The target is a DUF3703 domain-containing protein from Comamonadaceae.

Target sequence: MATDHTRNTYVQLMLGFSQSVGQDHELRWAWLMAAHIVGQQNSGLHWRSHIAMLRFALKTRDYPEAAGQLMRLSLVPLGHLAGRLPAGNHGRATVSAFTPMPVDPSLGELISQAHQKER

Starting binder sequence: SRERALREFARGYPAFVRAFVEVVRRAREQGEPADPDDPPDPDRDPNYLGNQIRDYEELLQDNPELRGLGSPFLDAFIRVLRQ

Here is the predicted structure of the unmutated complex.
Amino acid sequence: MATDHTRNTYVQLMLGFSQSVGQDHELRWAWLMAAHIVGQQNSGLHWRSHIAMLRFALKTRDYPEAAGQLMRLSLVPLGHLAGRLPAGNHGRATVSAFTPMPVDPSLGELISQAHQKER
Amino acid sequence: SRERALREFARGYPAFVRAFVEVVRRAREQGEPADPDDPPDPDRDPNYLGNQIRDYEELLQDNPELRGLGSPFLDAFIRVLRQ
Repeated sequence: MATDHTRNTYVQLMLGFSQSVGQDHELRWAWLMAAHIVGQQNSGLHWRSHIAMLRFALKTRDYPEAAGQLMRLSLVPLGHLAGRLPAGNHGRATVSAFTPMPVDPSLGELISQAHQKER
Repeated sequence: SRERALREFARGYPAFVRAFVEVVRRAREQGEPADPDDPPDPDRDPNYLGNQIRDYEELLQDNPELRGLGSPFLDAFIRVLRQ
């Protein structure tokens, strides 16, 4: 279950994504990856983060990523039921859905900034 | 609730599989980049969709009570990716 703090940080990260239109795709993915890391423990936010990744993959015509995101979406409810929610996983289809990961420093910076703005 | 969310998810199965078929079809029409000068991306396994299938199989093997819900999706994904 997400705390109010977690949910607000997630919202700030998604606002960062929406405001990054026109910026480099790597930066735009970083916003989405950070949001997945923050929202992963809440099933609703987790689902929303993968929907956003799917939409962005489709808009950028990255169809292999989009296929992977569809698979990730079907795993969301199963992962929550099984308790398989690996800390730090950034949610891109290119990594295992169940591998815990250290949070990349650049993603950690985005999360920290979103946390401060949320306050 | 989890139970309500699962029922809603299951209701979407046919549309979900149709979306997957279309997205895989579009991926194949693009083809893989065939530029021999491109280095392999060390952060992207070129067979990562297959790796996700293995993740799915491991989850269902470790959690047999979820097979009824998950196996139809897994089987559909395997079938589409092998066409």

Everything said here about structures and binding comes from computational prediction, not from measurement.

Problem: With the starting binder as the incumbent, what happens on changing its valine 23 to alanine and leucine 66 to phenylalanine?

Solution: Computed binding drops sharply. In the binder's first helix, Val23 lies against the target's Tyr63, Ala66, Ala67 and Leu70, whereas alanine reaches only the two alanines. In the third helix, Phe66 keeps leucine's contacts with target Leu78 and Leu81 and adds Ala82. Lost hydrophobic packing at 23 is a plausible cause, though the two replacements cannot be separated.

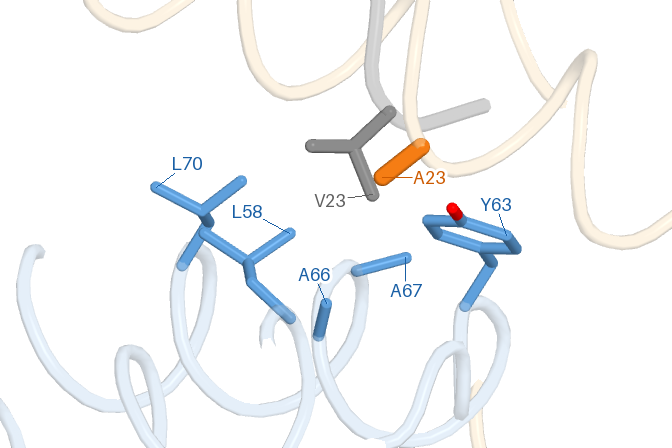
Valine 23 to alanine near target Tyr63, Ala66, Ala67 and Leu70, with the old side chain gray, the new one orange and target residues blue. Each close-up shows one of several predicted models, with close polar atoms joined by dashes; a bond that most other predictions lack is treated as absent in the text.

Problem: How does the binder respond to phenylalanine 16 to arginine together with leucine 66 to tyrosine?

Solution: The modelled interaction becomes much weaker, and the mutant cannot be placed reliably on the target. In the incumbent, first-helix Phe16 covers target Leu70, Leu73 and Ser74, while Leu66 meets target Leu78 and Leu81. Both patches are largely nonpolar, so burying a charge or a hydroxyl there may be costly.

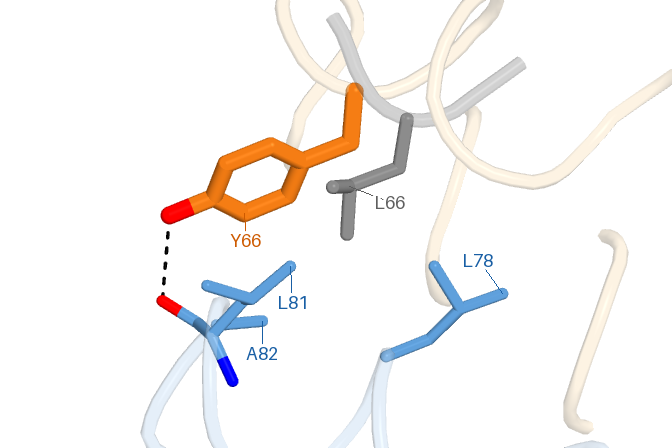
Leucine 66 to tyrosine, with target Leu78, Leu81 and Ala82.

Problem: What follows from phenylalanine 9 to leucine and alanine 27 to valine, both in the binder's first helix?

Solution: Computed binding falls a long way, and no trustworthy complex emerges. Phe9 rests on the target's Trp47, Ser74 and Pro77, and Ala27 on its Tyr63 and Pro64. Leucine gives up a flat ring that suits proline, and branched valine may crowd the space alanine fits. Either could be responsible.

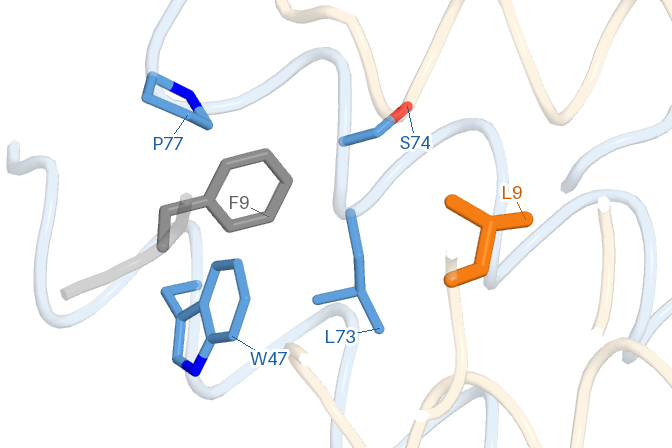
Phenylalanine 9 to leucine, overlaid on the incumbent's pose, with target Trp47, Leu73, Ser74 and Pro77.

Problem: A mutant carries phenylalanine 16 to tryptophan and tyrosine 48 to methionine. How does it compare?

Solution: The modelled interaction is weaker, and the binder sits differently. Trp16 meets target Ala67 and Leu70, leaving Leu73 and Ser74. In the second helix, Tyr48 hydrogen-bonds to the backbone of target Pro64 and Glu65 and touches Ala93 and Thr94. Met48 has no hydroxyl and makes no lasting contact. The lost anchor or the larger ring at 16 could explain the shift.

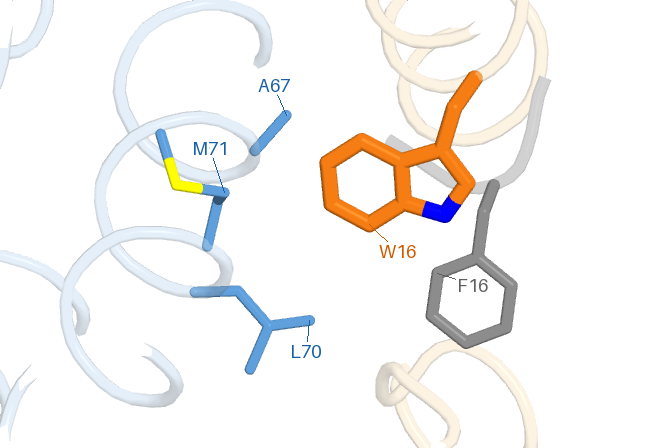
Phenylalanine 16 to tryptophan, with the old binder overlaid on the new pose, beside target Ala67, Leu70 and Met71.

Problem: What is the effect of arginine 26 to tyrosine with glutamine 52 to tyrosine?

Solution: Computed binding goes far down, leaving the binder's position uncertain. The incumbent's Arg26, in the first helix, leans on target Tyr63. Its Gln52, in the second, touches target Met71 and hydrogen-bonds to Arg72 and the Gly68 backbone. A rigid ring may fit this polar site less well than a flexible amide.

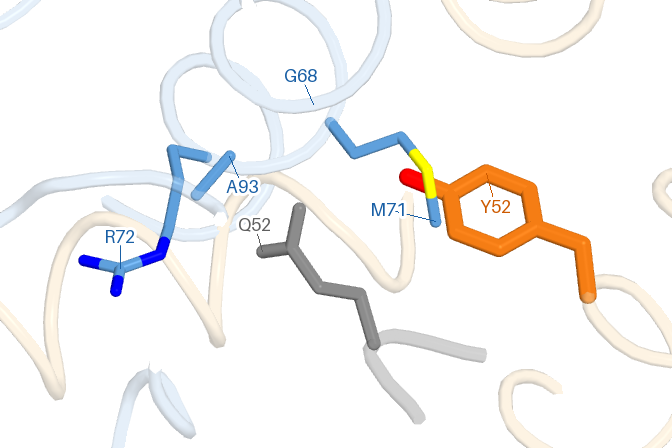
Glutamine 52 to tyrosine, superimposed on the incumbent's pose, with target Gly68, Met71, Arg72 and Ala93.

Problem: And if arginine 26 to tyrosine is paired with arginine 2 to tyrosine?

Solution: The modelled interaction is far weaker here too, with no dependable placement. The binder's Arg2 and Arg26 lie toward opposite ends of the first helix, against target Leu81 and Tyr63 respectively. Arginine can lay its carbon chain on such residues while keeping its charge in water. Tyr26 is shared with the previous mutant, which makes it suspect without proving it harmful.

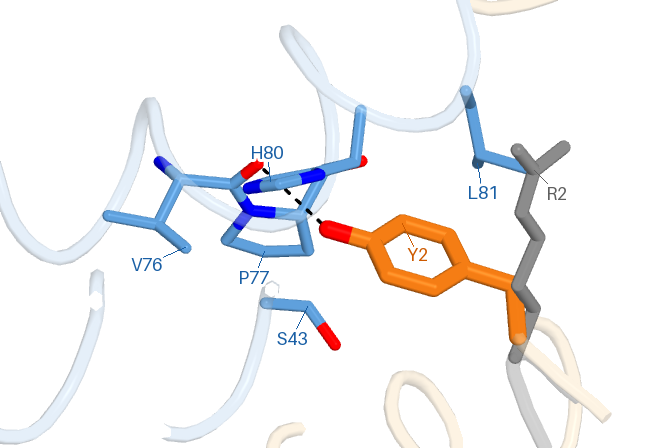
Arginine 2 to tyrosine, with target Ser43, Val76, Pro77, His80 and Leu81.

Problem: What do arginine 44 to lysine and glutamine 52 to serine do?

Solution: They bring a large fall in computed binding, and the prediction settles on no credible arrangement. The binder's Arg44, in a loop, touches target Thr94, and lysine preserves its charge. Serine is probably too short for the hydrogen bonds Gln52 makes to target Gly68 and Arg72, although Lys44 may also contribute.

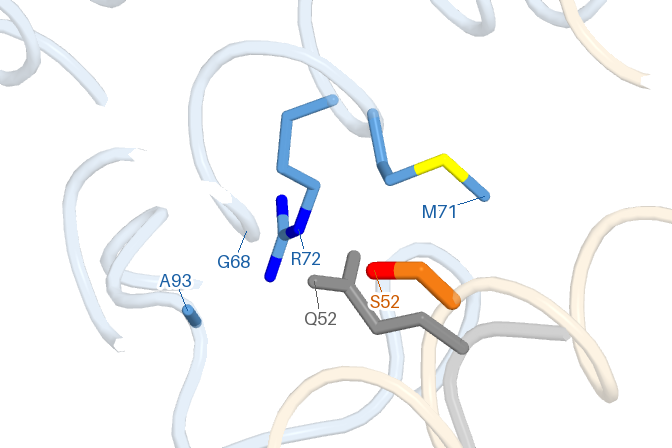
Glutamine 52 to serine, with target Gly68, Met71, Arg72 and Ala93.

Problem: How does a mutant with alanine 5 to leucine and leucine 59 to phenylalanine fare?

Solution: The modelled interaction gets stronger, and this mutant becomes the incumbent, carrying both replacements forward. In the second helix, Leu59 touches target Leu78, Arg84 and Phe98. Phe59 keeps these and extends to Leu75, Gly79 and Ala82, suggesting that the ring fills a mostly hydrophobic hollow more completely. Position 5, in the first helix, has no consistent target contact before or after, though an indirect effect is possible. Elsewhere, the binder's Phe9 trades target Trp47 for Leu78, its Gln52 leaves Arg72, and its Asp55 loses a hydrogen bond to the Ala97 backbone.

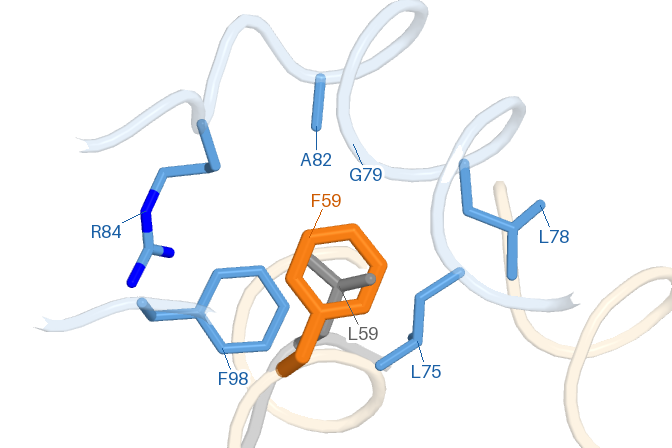
Leucine 59 to phenylalanine, with target Leu75, Leu78, Gly79, Ala82, Arg84 and Phe98.

Problem: What comes of aspartate 43 to tyrosine and glutamine 52 to tyrosine in this incumbent?

Solution: Computed binding goes down steeply. Loop position 43 only grazes target Thr94 with either side chain. Gln52 now touches target Met71 and hydrogen-bonds to the Ala93 backbone; tyrosine does the same and also bonds to Arg72. However, the binder's Leu49, Phe59 and Leu69 lose target Met71, Gly79 and Leu78 respectively. A local gain may be coming at the expense of the wider hydrophobic fit.

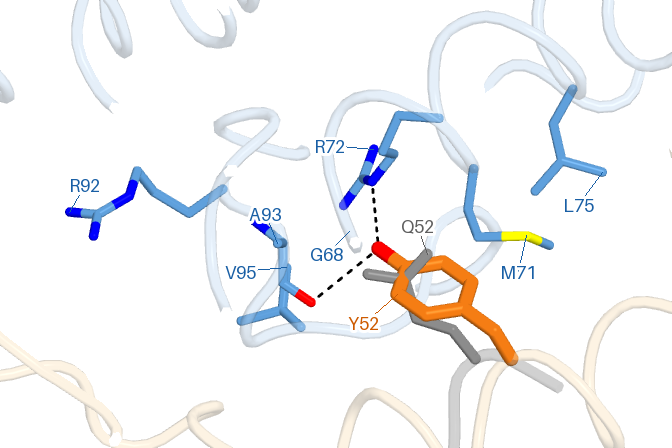
Glutamine 52 to tyrosine, with target Gly68, Met71, Arg72, Leu75, Arg92, Ala93 and Val95.

Problem: Where do alanine 27 to proline and tyrosine 56 to aspartate lead?

Solution: The result is a much weaker modelled interaction and an unresolved binding mode. Proline tends to disrupt helices, and here it replaces the alanine facing target Tyr63 and Pro64. The binder's second-helix Tyr56 hydrogen-bonds to target Ser74 and lies against Leu75. Aspartate is shorter and would bring a charge to nonpolar surroundings, so both replacements are plausible liabilities.

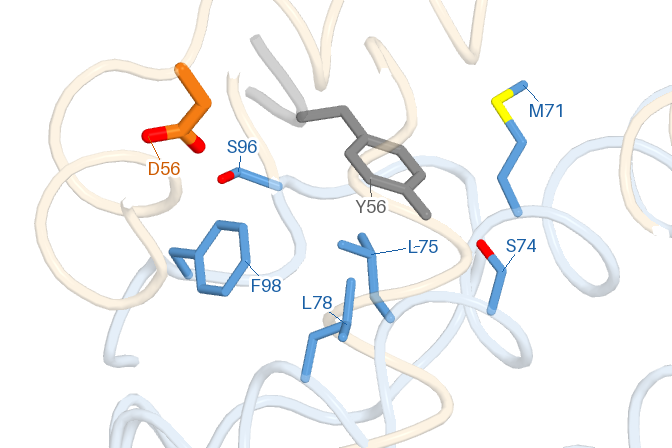
Tyrosine 56 to aspartate, placed on the incumbent's pose, with target Met71, Ser74, Leu75, Leu78, Ser96 and Phe98.

Problem: What happens with arginine 44 to histidine and phenylalanine 59 to leucine?

Solution: Computed binding goes down. In the incumbent, Arg44 forms a salt bridge with target Asp62, though it also lies near the like charge of target Arg92. His44 has no persistent contact. Leu59 gives up target Leu75, Gly79 and Ala82. Gains elsewhere, including the binder's Leu5 reaching target Pro77, apparently do not make up for these losses.

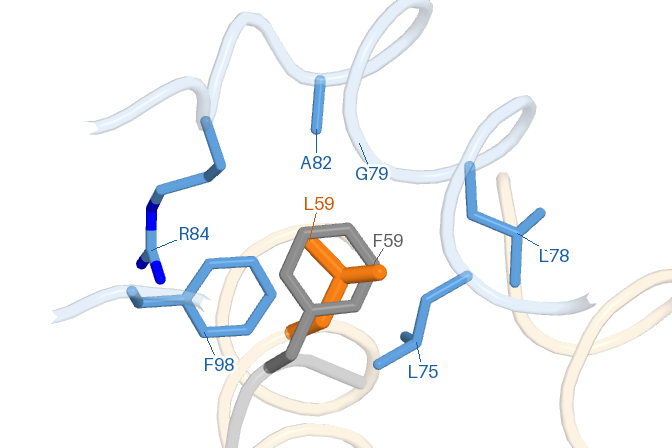
Phenylalanine 59 to leucine, with target Leu75, Leu78, Gly79, Ala82, Arg84 and Phe98.

Problem: Suppose phenylalanine 59 to leucine comes with leucine 66 to phenylalanine. What then?

Solution: The modelled interaction weakens. Leu59 retains only target Leu78 and Phe98. Phe66 adds target Ala82 to Leu78 and Leu81, but a ring here does not seem to substitute for one at 59. Both mutants restoring Leu59 lose ground, which supports phenylalanine there, although neither tests it alone.

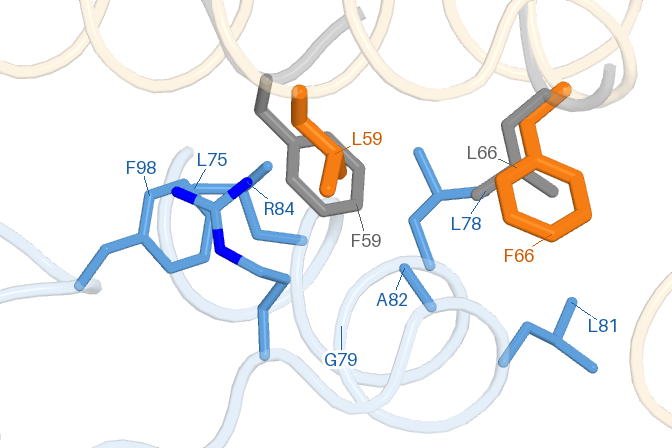
Phenylalanine 59 to leucine and leucine 66 to phenylalanine, with target Leu75, Leu78, Gly79, Leu81, Ala82, Arg84 and Phe98.

Problem: How do two loop replacements, aspartate 43 to leucine and asparagine 63 to leucine, affect the binder?

Solution: Computed binding is much lower. The original residues only brush the target, Asp43 at Thr94 and Asn63 at Ala82 and Arg84. Leu63 settles against target Ala82, while Leu43 and the binder's Pro42 move onto target Pro64. Meanwhile, the binder's Tyr48 loses target Pro64, Thr94 and its hydrogen bond to the Glu65 backbone. The loop may be displacing a more valuable anchor.

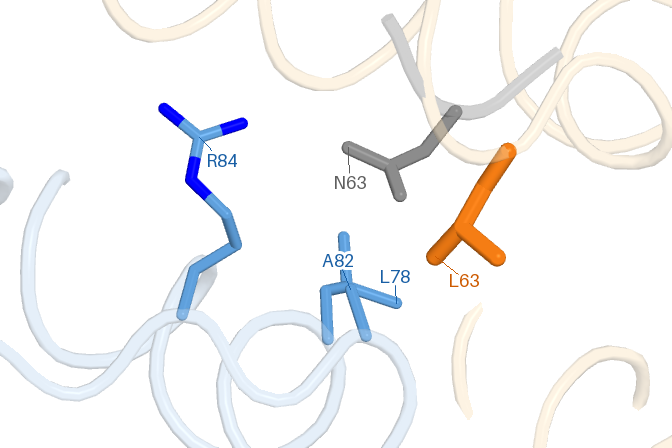
Asparagine 63 to leucine, with target Leu78, Ala82 and Arg84.

Problem: What is the result of phenylalanine 9 to histidine with phenylalanine 16 to isoleucine?

Solution: Computed binding goes up, and both replacements pass into a new incumbent. His9 keeps a flat ring against target Pro77 and Leu78 but leaves Ser74. Phe16 touches target Trp47, Leu73 and Ser74 in the outgoing incumbent, while Ile16 sits against Leu70 and Leu73. The binder's Leu5 now reaches target Pro77, His80 and Leu81, although its Gln52 loses Met71 and its Phe59 loses Gly79. The smaller side chains may let the first helix seat better, but neither can be credited separately.

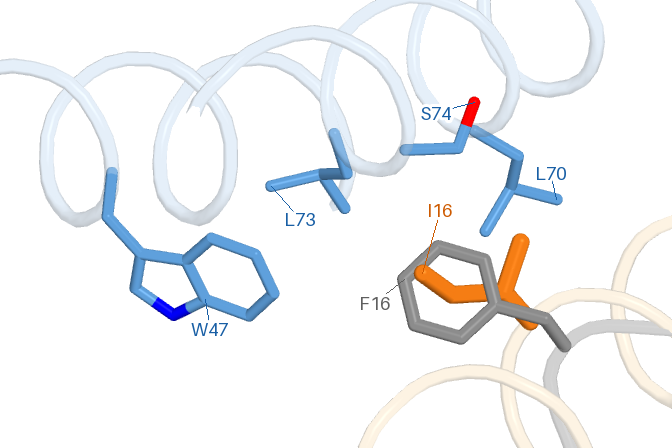
Phenylalanine 16 to isoleucine, with target Trp47, Leu70, Leu73 and Ser74.

Problem: How does glutamine 30 to glutamate, combined with aspartate 55 to phenylalanine, compare with this incumbent?

Solution: It gives a weaker modelled interaction. Glu30, in the first helix, still touches target Tyr63 but loses glutamine's hydrogen bond to the Arg61 backbone, perhaps because a carboxylate cannot donate one. In the second helix, Phe55 touches target Ser96 and Phe98 but cannot make aspartate's hydrogen bond to Ser96. The binder's Arg44 also comes close to target Arg92, a possible source of repulsion.

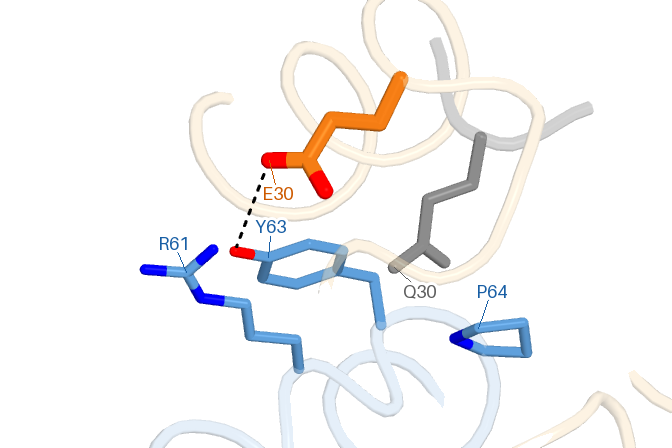
Glutamine 30 to glutamate, with target Arg61, Tyr63 and Pro64.

Problem: What do leucine 6 to isoleucine and asparagine 63 to histidine change?

Solution: Computed binding stays about level, and the incumbent is kept. Position 6, in the first helix, only skims target Leu81 with either residue. His63 makes firmer contact with target Ala82 than asparagine does and hydrogen-bonds to Arg84. Such a bond at the rim may be worth little, since water competes for it.

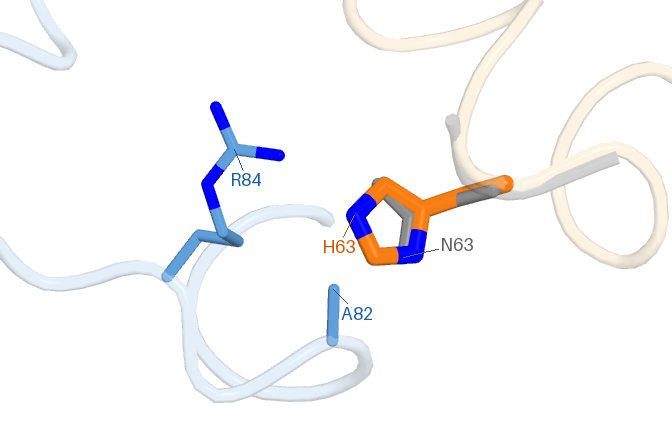
Asparagine 63 to histidine, with target Ala82 and Arg84.

Problem: What is the effect of alanine 19 to valine and valine 23 to phenylalanine in the first helix?

Solution: The modelled interaction gets far weaker. Val19 touches target Leu70 just as alanine does. Phe23 keeps target Ala66, Ala67 and Leu70 and reaches Leu54 and Leu58, but loses Tyr63. The contacts do not readily explain so large a drop, though crowding is possible. Mutants with a smaller or a larger residue at 23 both fare badly, hinting that valine is about the size needed.

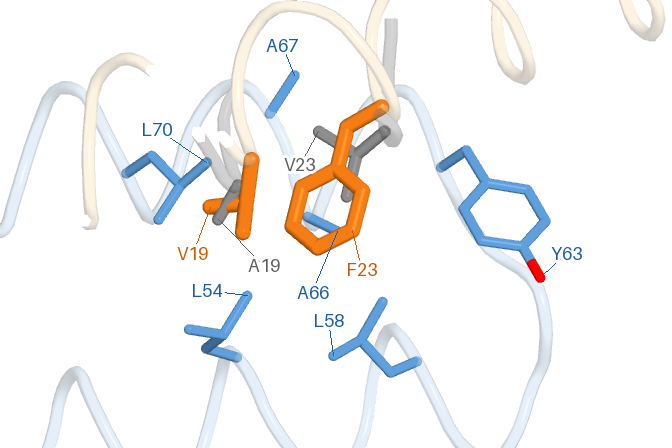
Valine 23 to phenylalanine and alanine 19 to valine, with target Leu54, Leu58, Tyr63, Ala66, Ala67 and Leu70.

Problem: How does the binder take leucine 5 to methionine and phenylalanine 20 to tyrosine?

Solution: Computed binding declines. Leu5 lies against target Pro77, His80 and Leu81, whereas Met5 makes only glancing contact with Ser43 and Pro77. Tyr20, also in the first helix, keeps phenylalanine's contacts with target Ala67, Leu70 and Met71 but brings a hydroxyl to this nonpolar patch. Target Met71 exchanges the binder's Leu49 for its Gln52 and Tyr56. Looser packing at 5 or the added polarity could account for the decline.

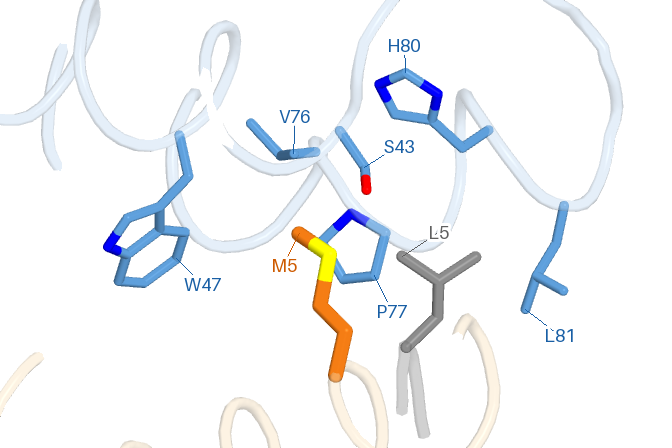
Leucine 5 to methionine, with target Ser43, Trp47, Val76, Pro77, His80 and Leu81.

Problem: What follows from isoleucine 16 to valine and arginine 26 to asparagine?

Solution: The modelled interaction is weaker. Val16, a carbon smaller than isoleucine, keeps target Leu70 but no longer reaches Leu73. Asn26 still touches target Tyr63, though with less side chain to lay against the ring. Reduced packing at either position may be the cause.

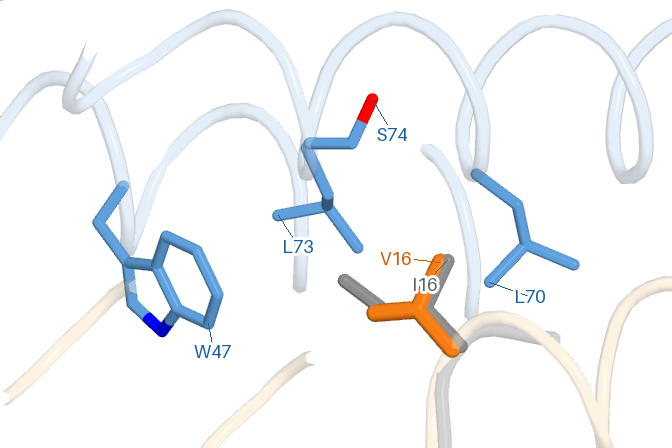
Isoleucine 16 to valine, with target Trp47, Leu70, Leu73 and Ser74.

The best design overall combines alanine 5 to leucine, phenylalanine 9 to histidine, phenylalanine 16 to isoleucine and leucine 59 to phenylalanine. Its computed binding is higher than the starting binder's, and its interface is predicted with confidence.

Final binder sequence: SRERLLREHARGYPAIVRAFVEVVRRAREQGEPADPDDPPDPDRDPNYLGNQIRDYEEFLQDNPELRGLGSPFLDAFIRVLRQ

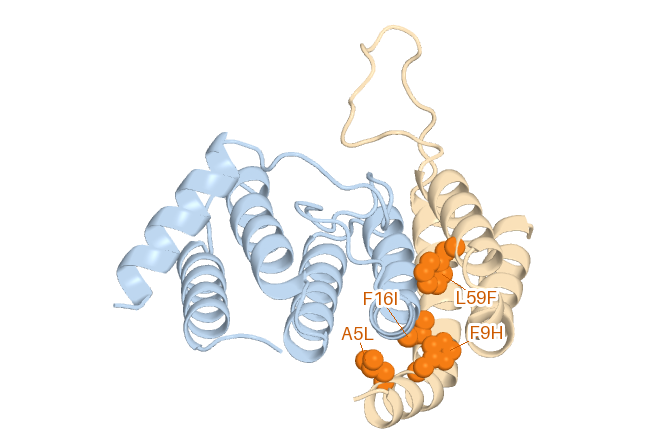
The whole final complex, with the target pale blue, the binder pale orange and the side chains that differ from the start as orange spheres.

The predictions favor a binder that covers the target's largely hydrophobic helical stretch from Tyr63 to Ala82 with closely fitted side chains. Because replacements come in pairs, the preferences at single positions remain inferences. Along the binder's first helix, they point to leucine at 5 and a compact ring at 9 around target Pro77, isoleucine at 16 against Leu70 and Leu73, phenylalanine at 20 over Met71, valine at 23, and small alanines at 19 and 27. At binder position 59 they favor an aromatic ring among target Leu75, Leu78, Ala82 and Phe98. The binder's Leu49, Ile53, Leu66, Leu69, Phe73 and Phe77 complete the nonpolar face.

Around that face, the predictions favor keeping the binder's polar anchors: Gln30, Tyr48 and Gln52 to the target backbone, Asp55 to target Ser96, Tyr56 to target Ser74, and Asp62 to target Arg84. They weigh against charged or hydroxyl-bearing replacements on the nonpolar face, proline in the first helix, resizing Val23, trimming Ile16 or Phe59, and large hydrophobic residues at loop position 43. An added contact seems to help only when the rest of the interface stays seated.